Mutating a nanobody against 4a-hydroxytetrahydrobiopterin dehydratase

The target was 4a-hydroxytetrahydrobiopterin dehydratase from Bacterioplanes sanyensis: MSDKLSDDAIQAALSTLPQWQQQMLQGVAALQKDFRFNDFASAMAFAQQVAKLADEHDHHPQLTITYGHVEVLWWSHDVNGISQRDVRLAELCEGL

The starting nanobody, numbered sequentially like the target, was: EVQLVESGGGLVQAGGSLRLSCAASGSISSFRVVGWYRQAPGKQRVVVASISSGGTTIYSNSVKGRFTISRDNAKNTVYLQMNSLKPEDTAVYYCWLESKGFDDYWGQGTQVTVSS

Computed backbone of the complex, before any changes:
Amino acid sequence: MSDKLSDDAIQAALSTLPQWQQQMLQGVAALQKDFRFNDFASAMAFAQQVAKLADEHDHHPQLTITYGHVEVLWWSHDVNGISQRDVRLAELCEGL
Amino acid sequence: EVQLVESGGGLVQAGGSLRLSCAASGSISSFRVVGWYRQAPGKQRVVVASISSGGTTIYSNSVKGRFTISRDNAKNTVYLQMNSLKPEDTAVYYCWLESKGFDDYWGQGTQVTVSS
């Protein structure tokens, strides 16, 4: 079970995750990145890869797919914030 | 309790190859994901490659095309074949495993040094 990360731990994690940022969603901290693509089909294909990654880790993000964009937010419902699992999933997204 | 034992690190010249091994206690089929992280001097530990229980592999962009992760379930062992090594690959490499119970296990690490 993952623990909620402190502010210092979040900043350390962000140092390894360029272009990710901490975003507050209704008072809950999440790791956020907007991934850009040339068209909707490419954005959708990436979102499907993220979905498979999420199912394999049994930890799921918020995805917003628009033309040329996939916004990915990772946070942990059980701790109402960012956990180490969110950091790991963000790292793995970068390898898709 | 799960124990991970890495081997295969060492000193190699740029352009060379190494194969890392990670032997896991217990059955590797009871794990969700296994893989490799590395930590370069003065840097944070970052993911290199992972392989899921279903066989899906993911690689960091810096190693795609040069490194290959594989798993031997009968031997409870995961491998990292590292080809075309560069000085920037110099790091301590850690085997990492996520159990079905969502616990993380880490090896003690093995040093890889790539000389120019």

All structures and mutation effects described here came from computer predictions, not from measurements.

The first mutant was p.Tyr59Asp + p.Phe102Arg. In the starting design, the initial baseline, Tyr59 in CDR2 grazed the target's Gly95, and Phe102 in CDR3 lay against its Asp58 and Arg85. The pair was predicted to destabilize the complex. The binder could not be placed reliably, though a new arginine near Arg85 might have brought charge repulsion.

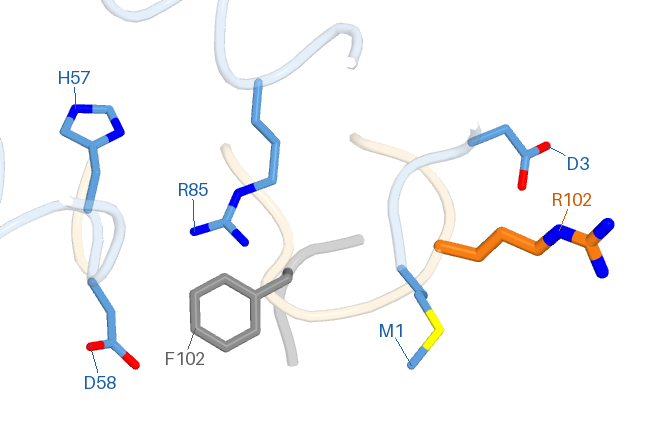
Position 102 in p.Phe102Arg, overlaid on the baseline pose near target Asp58 and Arg85, with the old side chain gray, the new one orange and target residues blue. The close-ups each come from a single predicted structure, whose polar contacts are dashed; the text follows the consensus of the predictions, so the two can differ.

The mutation p.Val33Arg replaced a CDR1 valine that rested on the target's His57. It was predicted to destabilize the complex and left the pose uncertain. A long, charged side chain probably fitted poorly where a compact one had been.

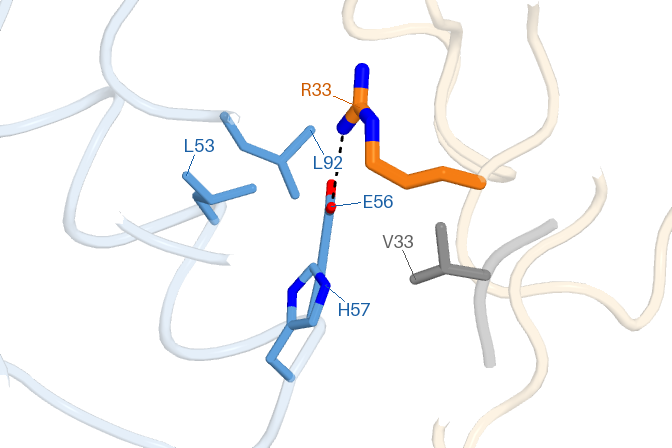
The p.Val33Arg site with target Glu56 and His57.

In p.Ser52Lys, the binder gave up a CDR2 serine that sat against the target's Glu56 and hydrogen-bonded to it. The prediction was a less stable complex, with no dependable pose. Lysine can pair with glutamate, but it may have been too long for a gap that suited a hydroxyl.

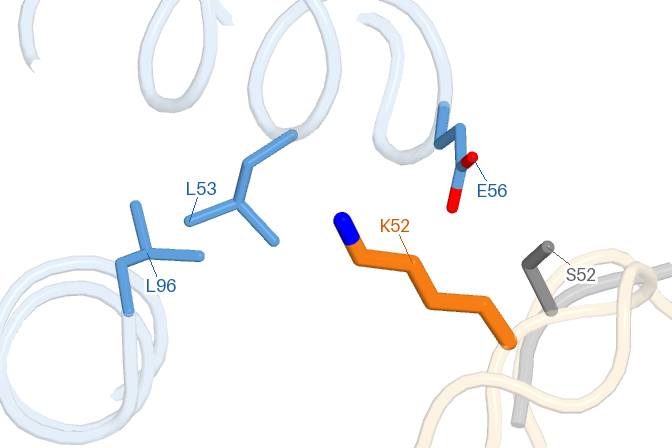
The p.Ser52Lys site with target Leu53, Glu56 and Leu96.

The mutant p.Ile58Met + p.Tyr59Asn changed adjacent CDR2 residues. Ile58 nestled against the target's Leu92, Gly95 and Leu96, while Tyr59 only brushed Gly95. Together the mutations were predicted to destabilize the complex, and the binding arrangement was unresolved. Flexible methionine may have filled this hydrophobic patch less well, although either change could have been responsible.

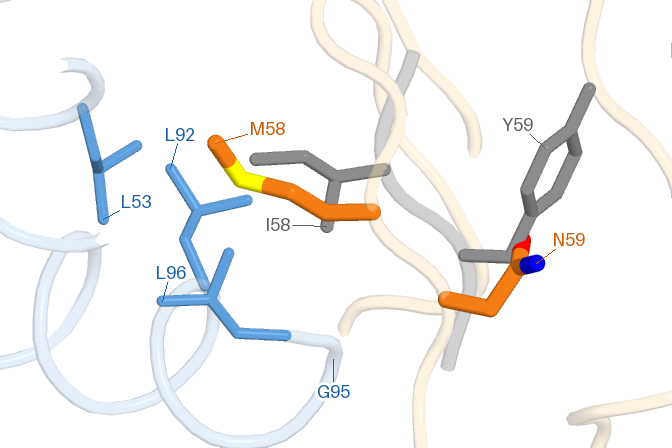
The p.Ile58Met + p.Tyr59Asn sites with target Leu92, Gly95 and Leu96.

With p.Arg32Asn, the change fell on a CDR1 arginine lying against the target's His57. This was predicted to stabilize the complex greatly, and the mutant became the baseline. Asn32 itself only skimmed the target's Glu56. In the framework, Tyr37 lost its hydrogen bond to target Glu91 but settled against Arg88, Val47 gained a backbone hydrogen bond to Glu91, and Gln44 reached Ala12. The binder's Phe102 left Asp58. Removing the bulky arginine may have let the whole nanobody seat better.

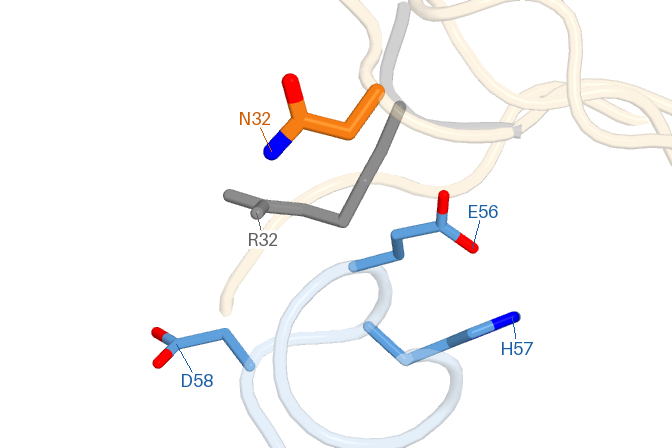
The p.Arg32Asn site with target Glu56, His57 and Asp58.

Next, p.Ile58Leu + p.Tyr59Trp altered the isoleucine on the target's Leu92 patch and the tyrosine at the edge of Gly95. Strong destabilization was predicted, and no reliable pose emerged. Leucine is as hydrophobic as isoleucine, so its different branching or the tryptophan's bulk seemed the likelier cause.

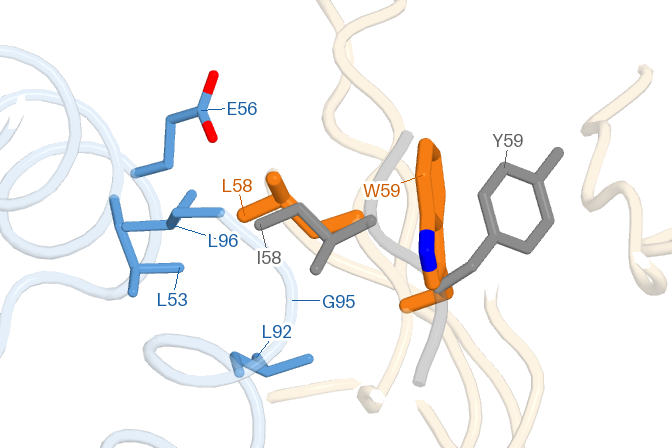
The p.Ile58Leu + p.Tyr59Trp sites with target Leu92, Gly95 and Leu96.

The mutant p.Thr56His + p.Gly101Leu involved two loops. Thr56 in CDR2 hydrogen-bonded to the target's Lys52 and Glu56, and Gly101 in CDR3 lightly touched Arg85. The combination was predicted to stabilize the complex and was carried forward. His56 lay against both Lys52 and Glu56, keeping the bond to Glu56. The backbones of Leu101 and Phe102 bonded to that of the target's Met1, and Asn32 bonded to the Glu56 backbone. The broader histidine ring, the new backbone pairing or both could have helped.

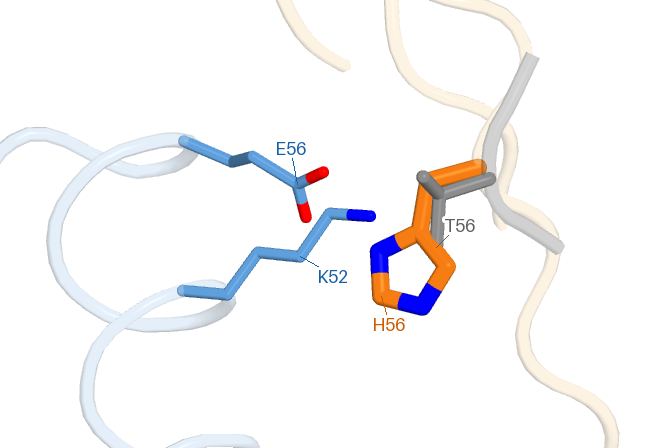
The p.Thr56His site with target Lys52 and Glu56.

In the new baseline, Val33 contacted the target's Glu56 and His57, while Glu98 in CDR3 hydrogen-bonded to His57 and formed a salt bridge with Arg88. Changing both, in p.Val33Leu + p.Glu98Ser, was predicted to destabilize the complex severely. The pose was uncertain, but serine could not have kept the salt bridge, and leucine may have crowded the valine's space.

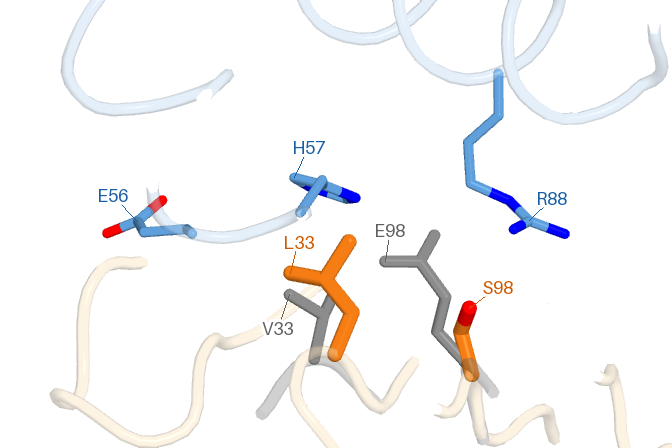
The p.Val33Leu + p.Glu98Ser sites, overlaid on the baseline pose, with target Glu56, His57 and Arg88.

The mutant p.Val33Gln + p.Leu101Ile replaced the same valine along with the leucine whose backbone bonded to the target's Met1. The complex was predicted to be far less stable, with no trustworthy placement. Glutamine may have been too long for position 33, though isoleucine could also have altered the shape of CDR3.

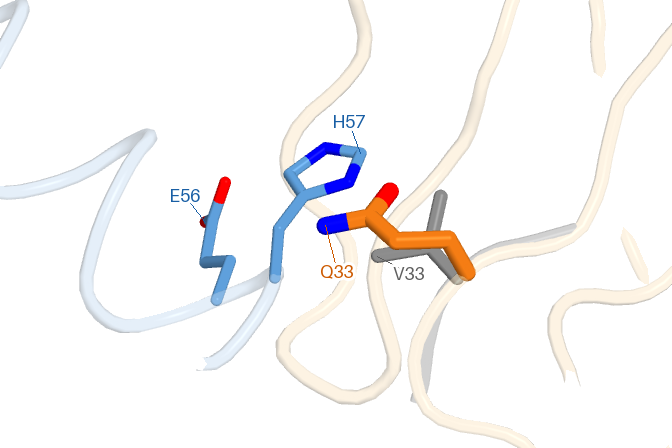
The p.Val33Gln site, overlaid on the baseline pose, with target Glu56 and His57.

Both mutations in p.Trp96Ile + p.Phe102Val fell in CDR3, where Trp96 lay against the target's Arg88 and Phe102 made a backbone bond to Met1. They were predicted to destabilize the complex substantially. Each new residue kept only a faint contact with its partner, and gains elsewhere, such as binder Ile58 reaching target Leu53, did not compensate. Aromatic rings stack well with arginine, so losing the tryptophan plausibly contributed.

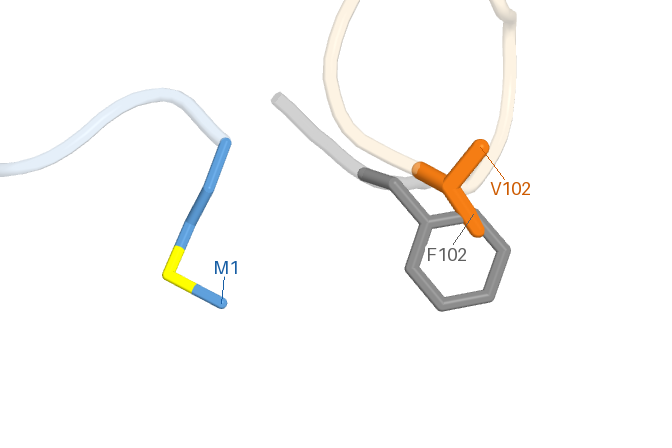
The p.Phe102Val site with target Met1.

The mutant p.Asn32Gln + p.His56Ser changed the asparagine bonded to the target's Glu56 backbone and the histidine resting on Lys52 and Glu56. This pair was predicted to destabilize the complex. Gln32 touched Glu56 without the backbone bond, and Ser56 hydrogen-bonded to Lys52 and Glu56 but covered less of them. Either the amide's reach or the ring's surface may have mattered.

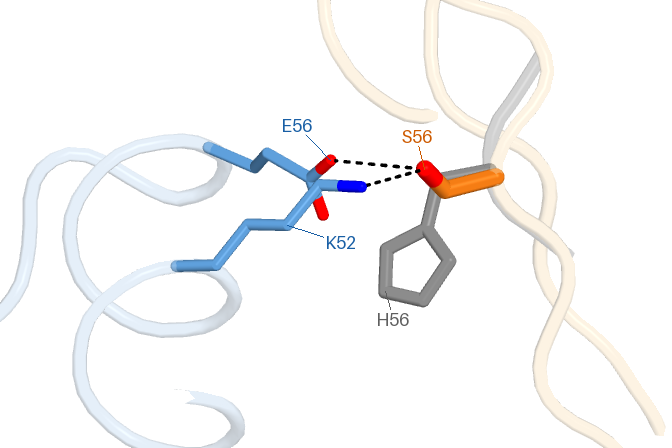
The p.His56Ser site with target Lys52 and Glu56.

In p.Val33Pro + p.Asp104Gln, the residues replaced were the valine beside the target's His57 and a CDR3 aspartate salt-bridged to Arg88. A large loss of stability was predicted, and the pose could not be established. Proline may have distorted CDR1, while neutral glutamine could not supply the charge pairing.

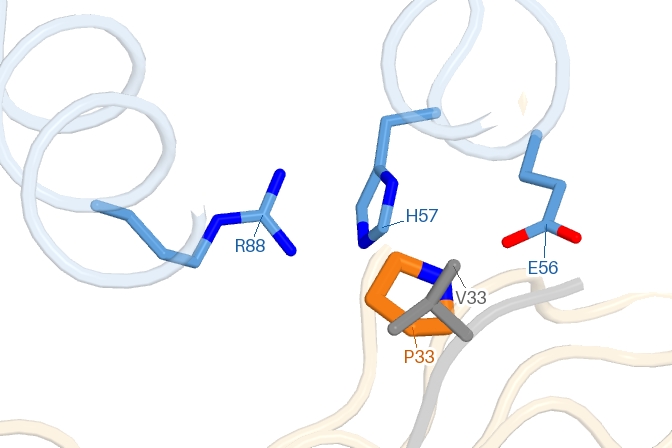
The p.Val33Pro site with target Glu56, His57 and Arg88.

The single mutation p.Trp96Phe put a smaller aromatic ring in place of the one against the target's Arg88. It was predicted to destabilize the complex. Phe96 still met Arg88, but the binder's Phe102 lost its backbone bond to Met1. Tryptophan's larger face may have both covered the arginine and supported the loop.

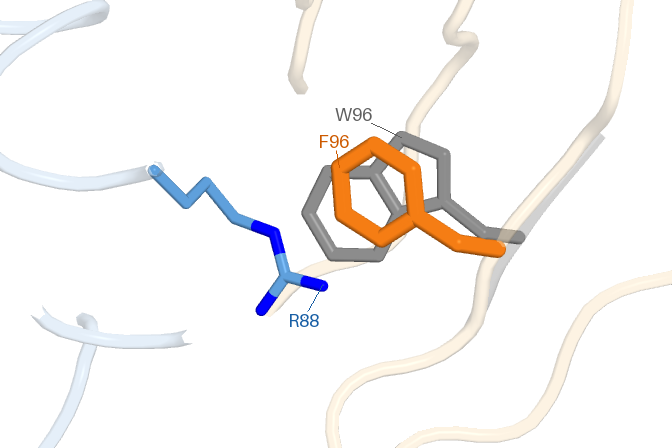
The p.Trp96Phe site with target Arg88.

With p.Val33Ile, a single carbon was added to the side chain touching the target's Glu56 and His57. The predicted effect was strongly destabilizing, and no convincing pose was found. Since isoleucine shares valine's branching and hydrophobicity, this suggested a tightly fitted site with little spare room.

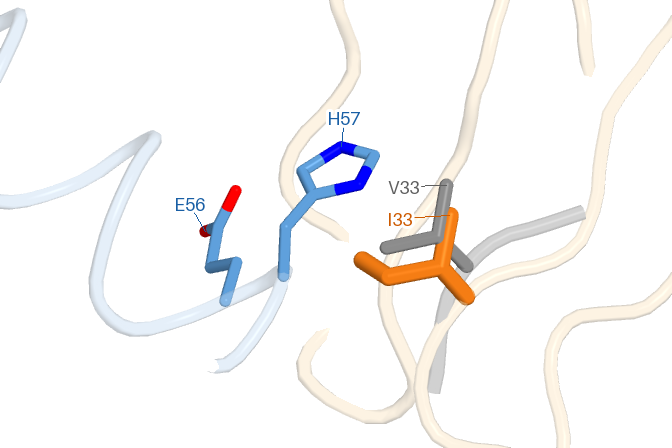
The p.Val33Ile site with target Glu56 and His57.

The mutant p.Asn32Phe + p.Tyr59Phe replaced the asparagine bonded to the target's Glu56 backbone and removed the hydroxyl from the tyrosine near Gly95. It was predicted to destabilize the complex markedly, leaving the binder's position in doubt. Phenylalanine at 32 offered bulk and no side-chain hydrogen bond, making it the likelier, though unproven, cause.

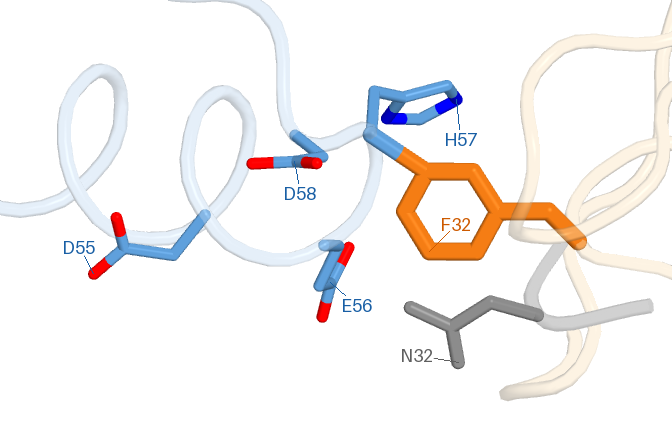
The p.Asn32Phe site with target Glu56, His57 and Asp58.

Two peripheral residues changed in p.Tyr59Arg + p.Asp103Met: Tyr59 skimmed the target's Gly95, and Asp103 in CDR3 brushed Met1 and Ser2. The complex was predicted to be much less stable. Both replacements stayed marginal, and the binder's Asn32 lost its bond to the Glu56 backbone. The local contacts did not explain so large an effect.

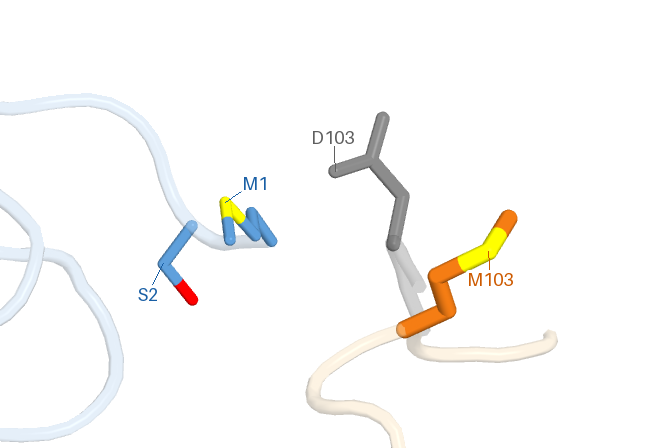
The p.Asp103Met site with target Met1 and Ser2.

The mutant p.Phe102Tyr + p.Asp103Gly altered the phenylalanine whose backbone bonded to the target's Met1 and the aspartate just touching Met1 and Ser2. It was predicted to stabilize the complex and became the baseline. Tyr102 made no lasting contact, and Gly103 merely grazed Met1. However, the binder's Lys100 now hydrogen-bonded to the target's Asp58 backbone and lay against Arg85. Glycine's flexibility may have let CDR3 rearrange, but neither mutation was tested alone.

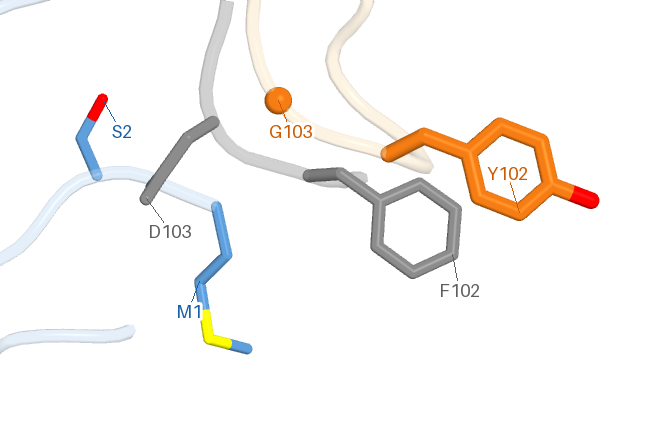
The p.Phe102Tyr + p.Asp103Gly sites with target Met1 and Ser2.

In p.Trp96Gln, a polar amide replaced the ring resting on the target's Arg88. This was predicted to destabilize the complex sharply. Gln96 hardly reached the arginine, which again suggested that a broad aromatic surface mattered here.

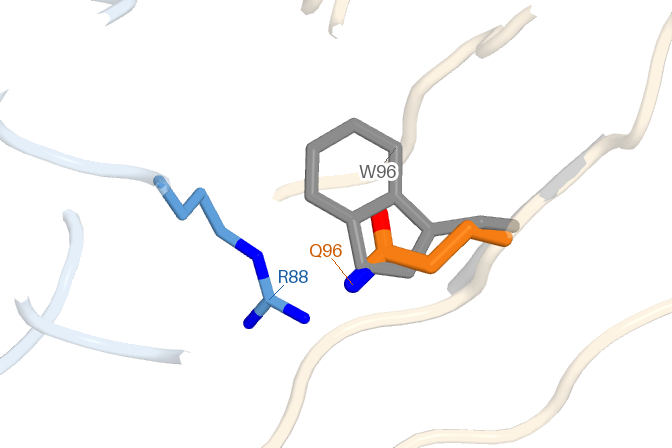
The p.Trp96Gln site with target Arg88.

The mutant p.Tyr59Glu + p.Asp104Ser changed the tyrosine bordering the target's Gly95 and the aspartate paired with Arg88. The prediction was a heavily destabilized complex. Glu59 remained peripheral, and Ser104 held no consistent contact. The binder's Asn32 and Val33 lost their contacts with Glu56, and Gln44 left Thr16, although Val47, Ile58 and Asn61 gained others. Losing the salt bridge probably contributed to this shift.

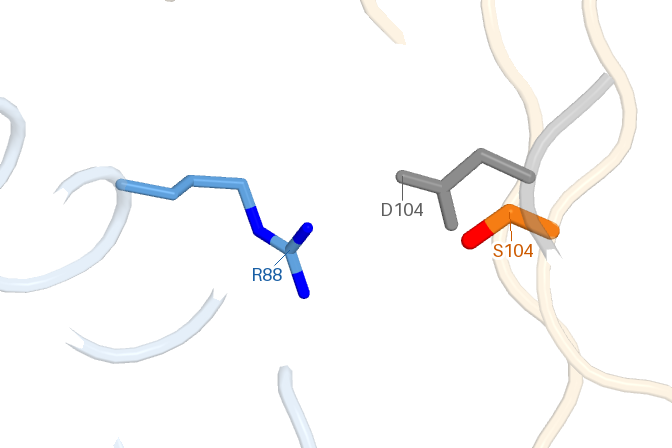
The p.Asp104Ser site with target Arg88.

The best design carried p.Arg32Asn + p.Thr56His + p.Gly101Leu + p.Phe102Tyr + p.Asp103Gly. It was predicted to form a far more stable complex than the starting nanobody, with a confidently modelled interface.

Its sequence was: EVQLVESGGGLVQAGGSLRLSCAASGSISSFNVVGWYRQAPGKQRVVVASISSGGHTIYSNSVKGRFTISRDNAKNTVYLQMNSLKPEDTAVYYCWLESKLYGDYWGQGTQVTVSS

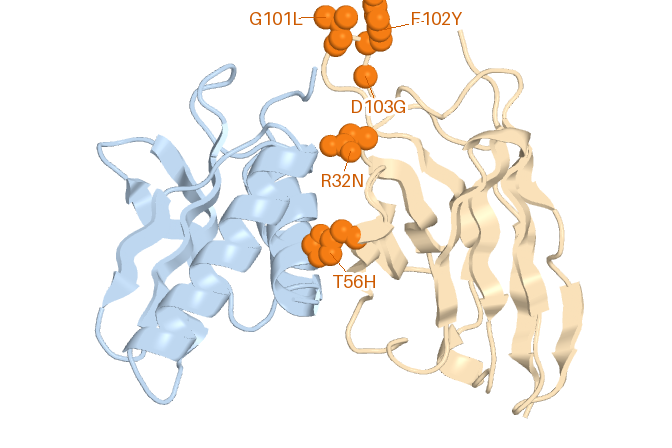
The final complex, with the target pale blue, the binder pale orange and side chains that differ from the start as orange spheres.

Overall, the predictions favored a binder that surrounded the target's Arg88 with aromatic Trp96 and Tyr37 and acidic Glu98 and Asp104. Around the target's Glu56 and His57, they favored compact residues, namely Asn32, Val33 and Ser52, with His56 lying across Lys52 and Glu56. Hydrophobic Val47 and Ile58 covered the region around target Leu92, and CDR3 fared best with Leu101, Tyr102 and Gly103 while Lys100 reached Asp58 and Arg85.

The clearest things to avoid were enlarging the binder's Val33, putting lysine at 52 or arginine at 32, and shrinking Trp96. Replacing Ile58, Tyr59, Glu98 or Asp104 was also disfavored, although those changes were only ever tested in pairs.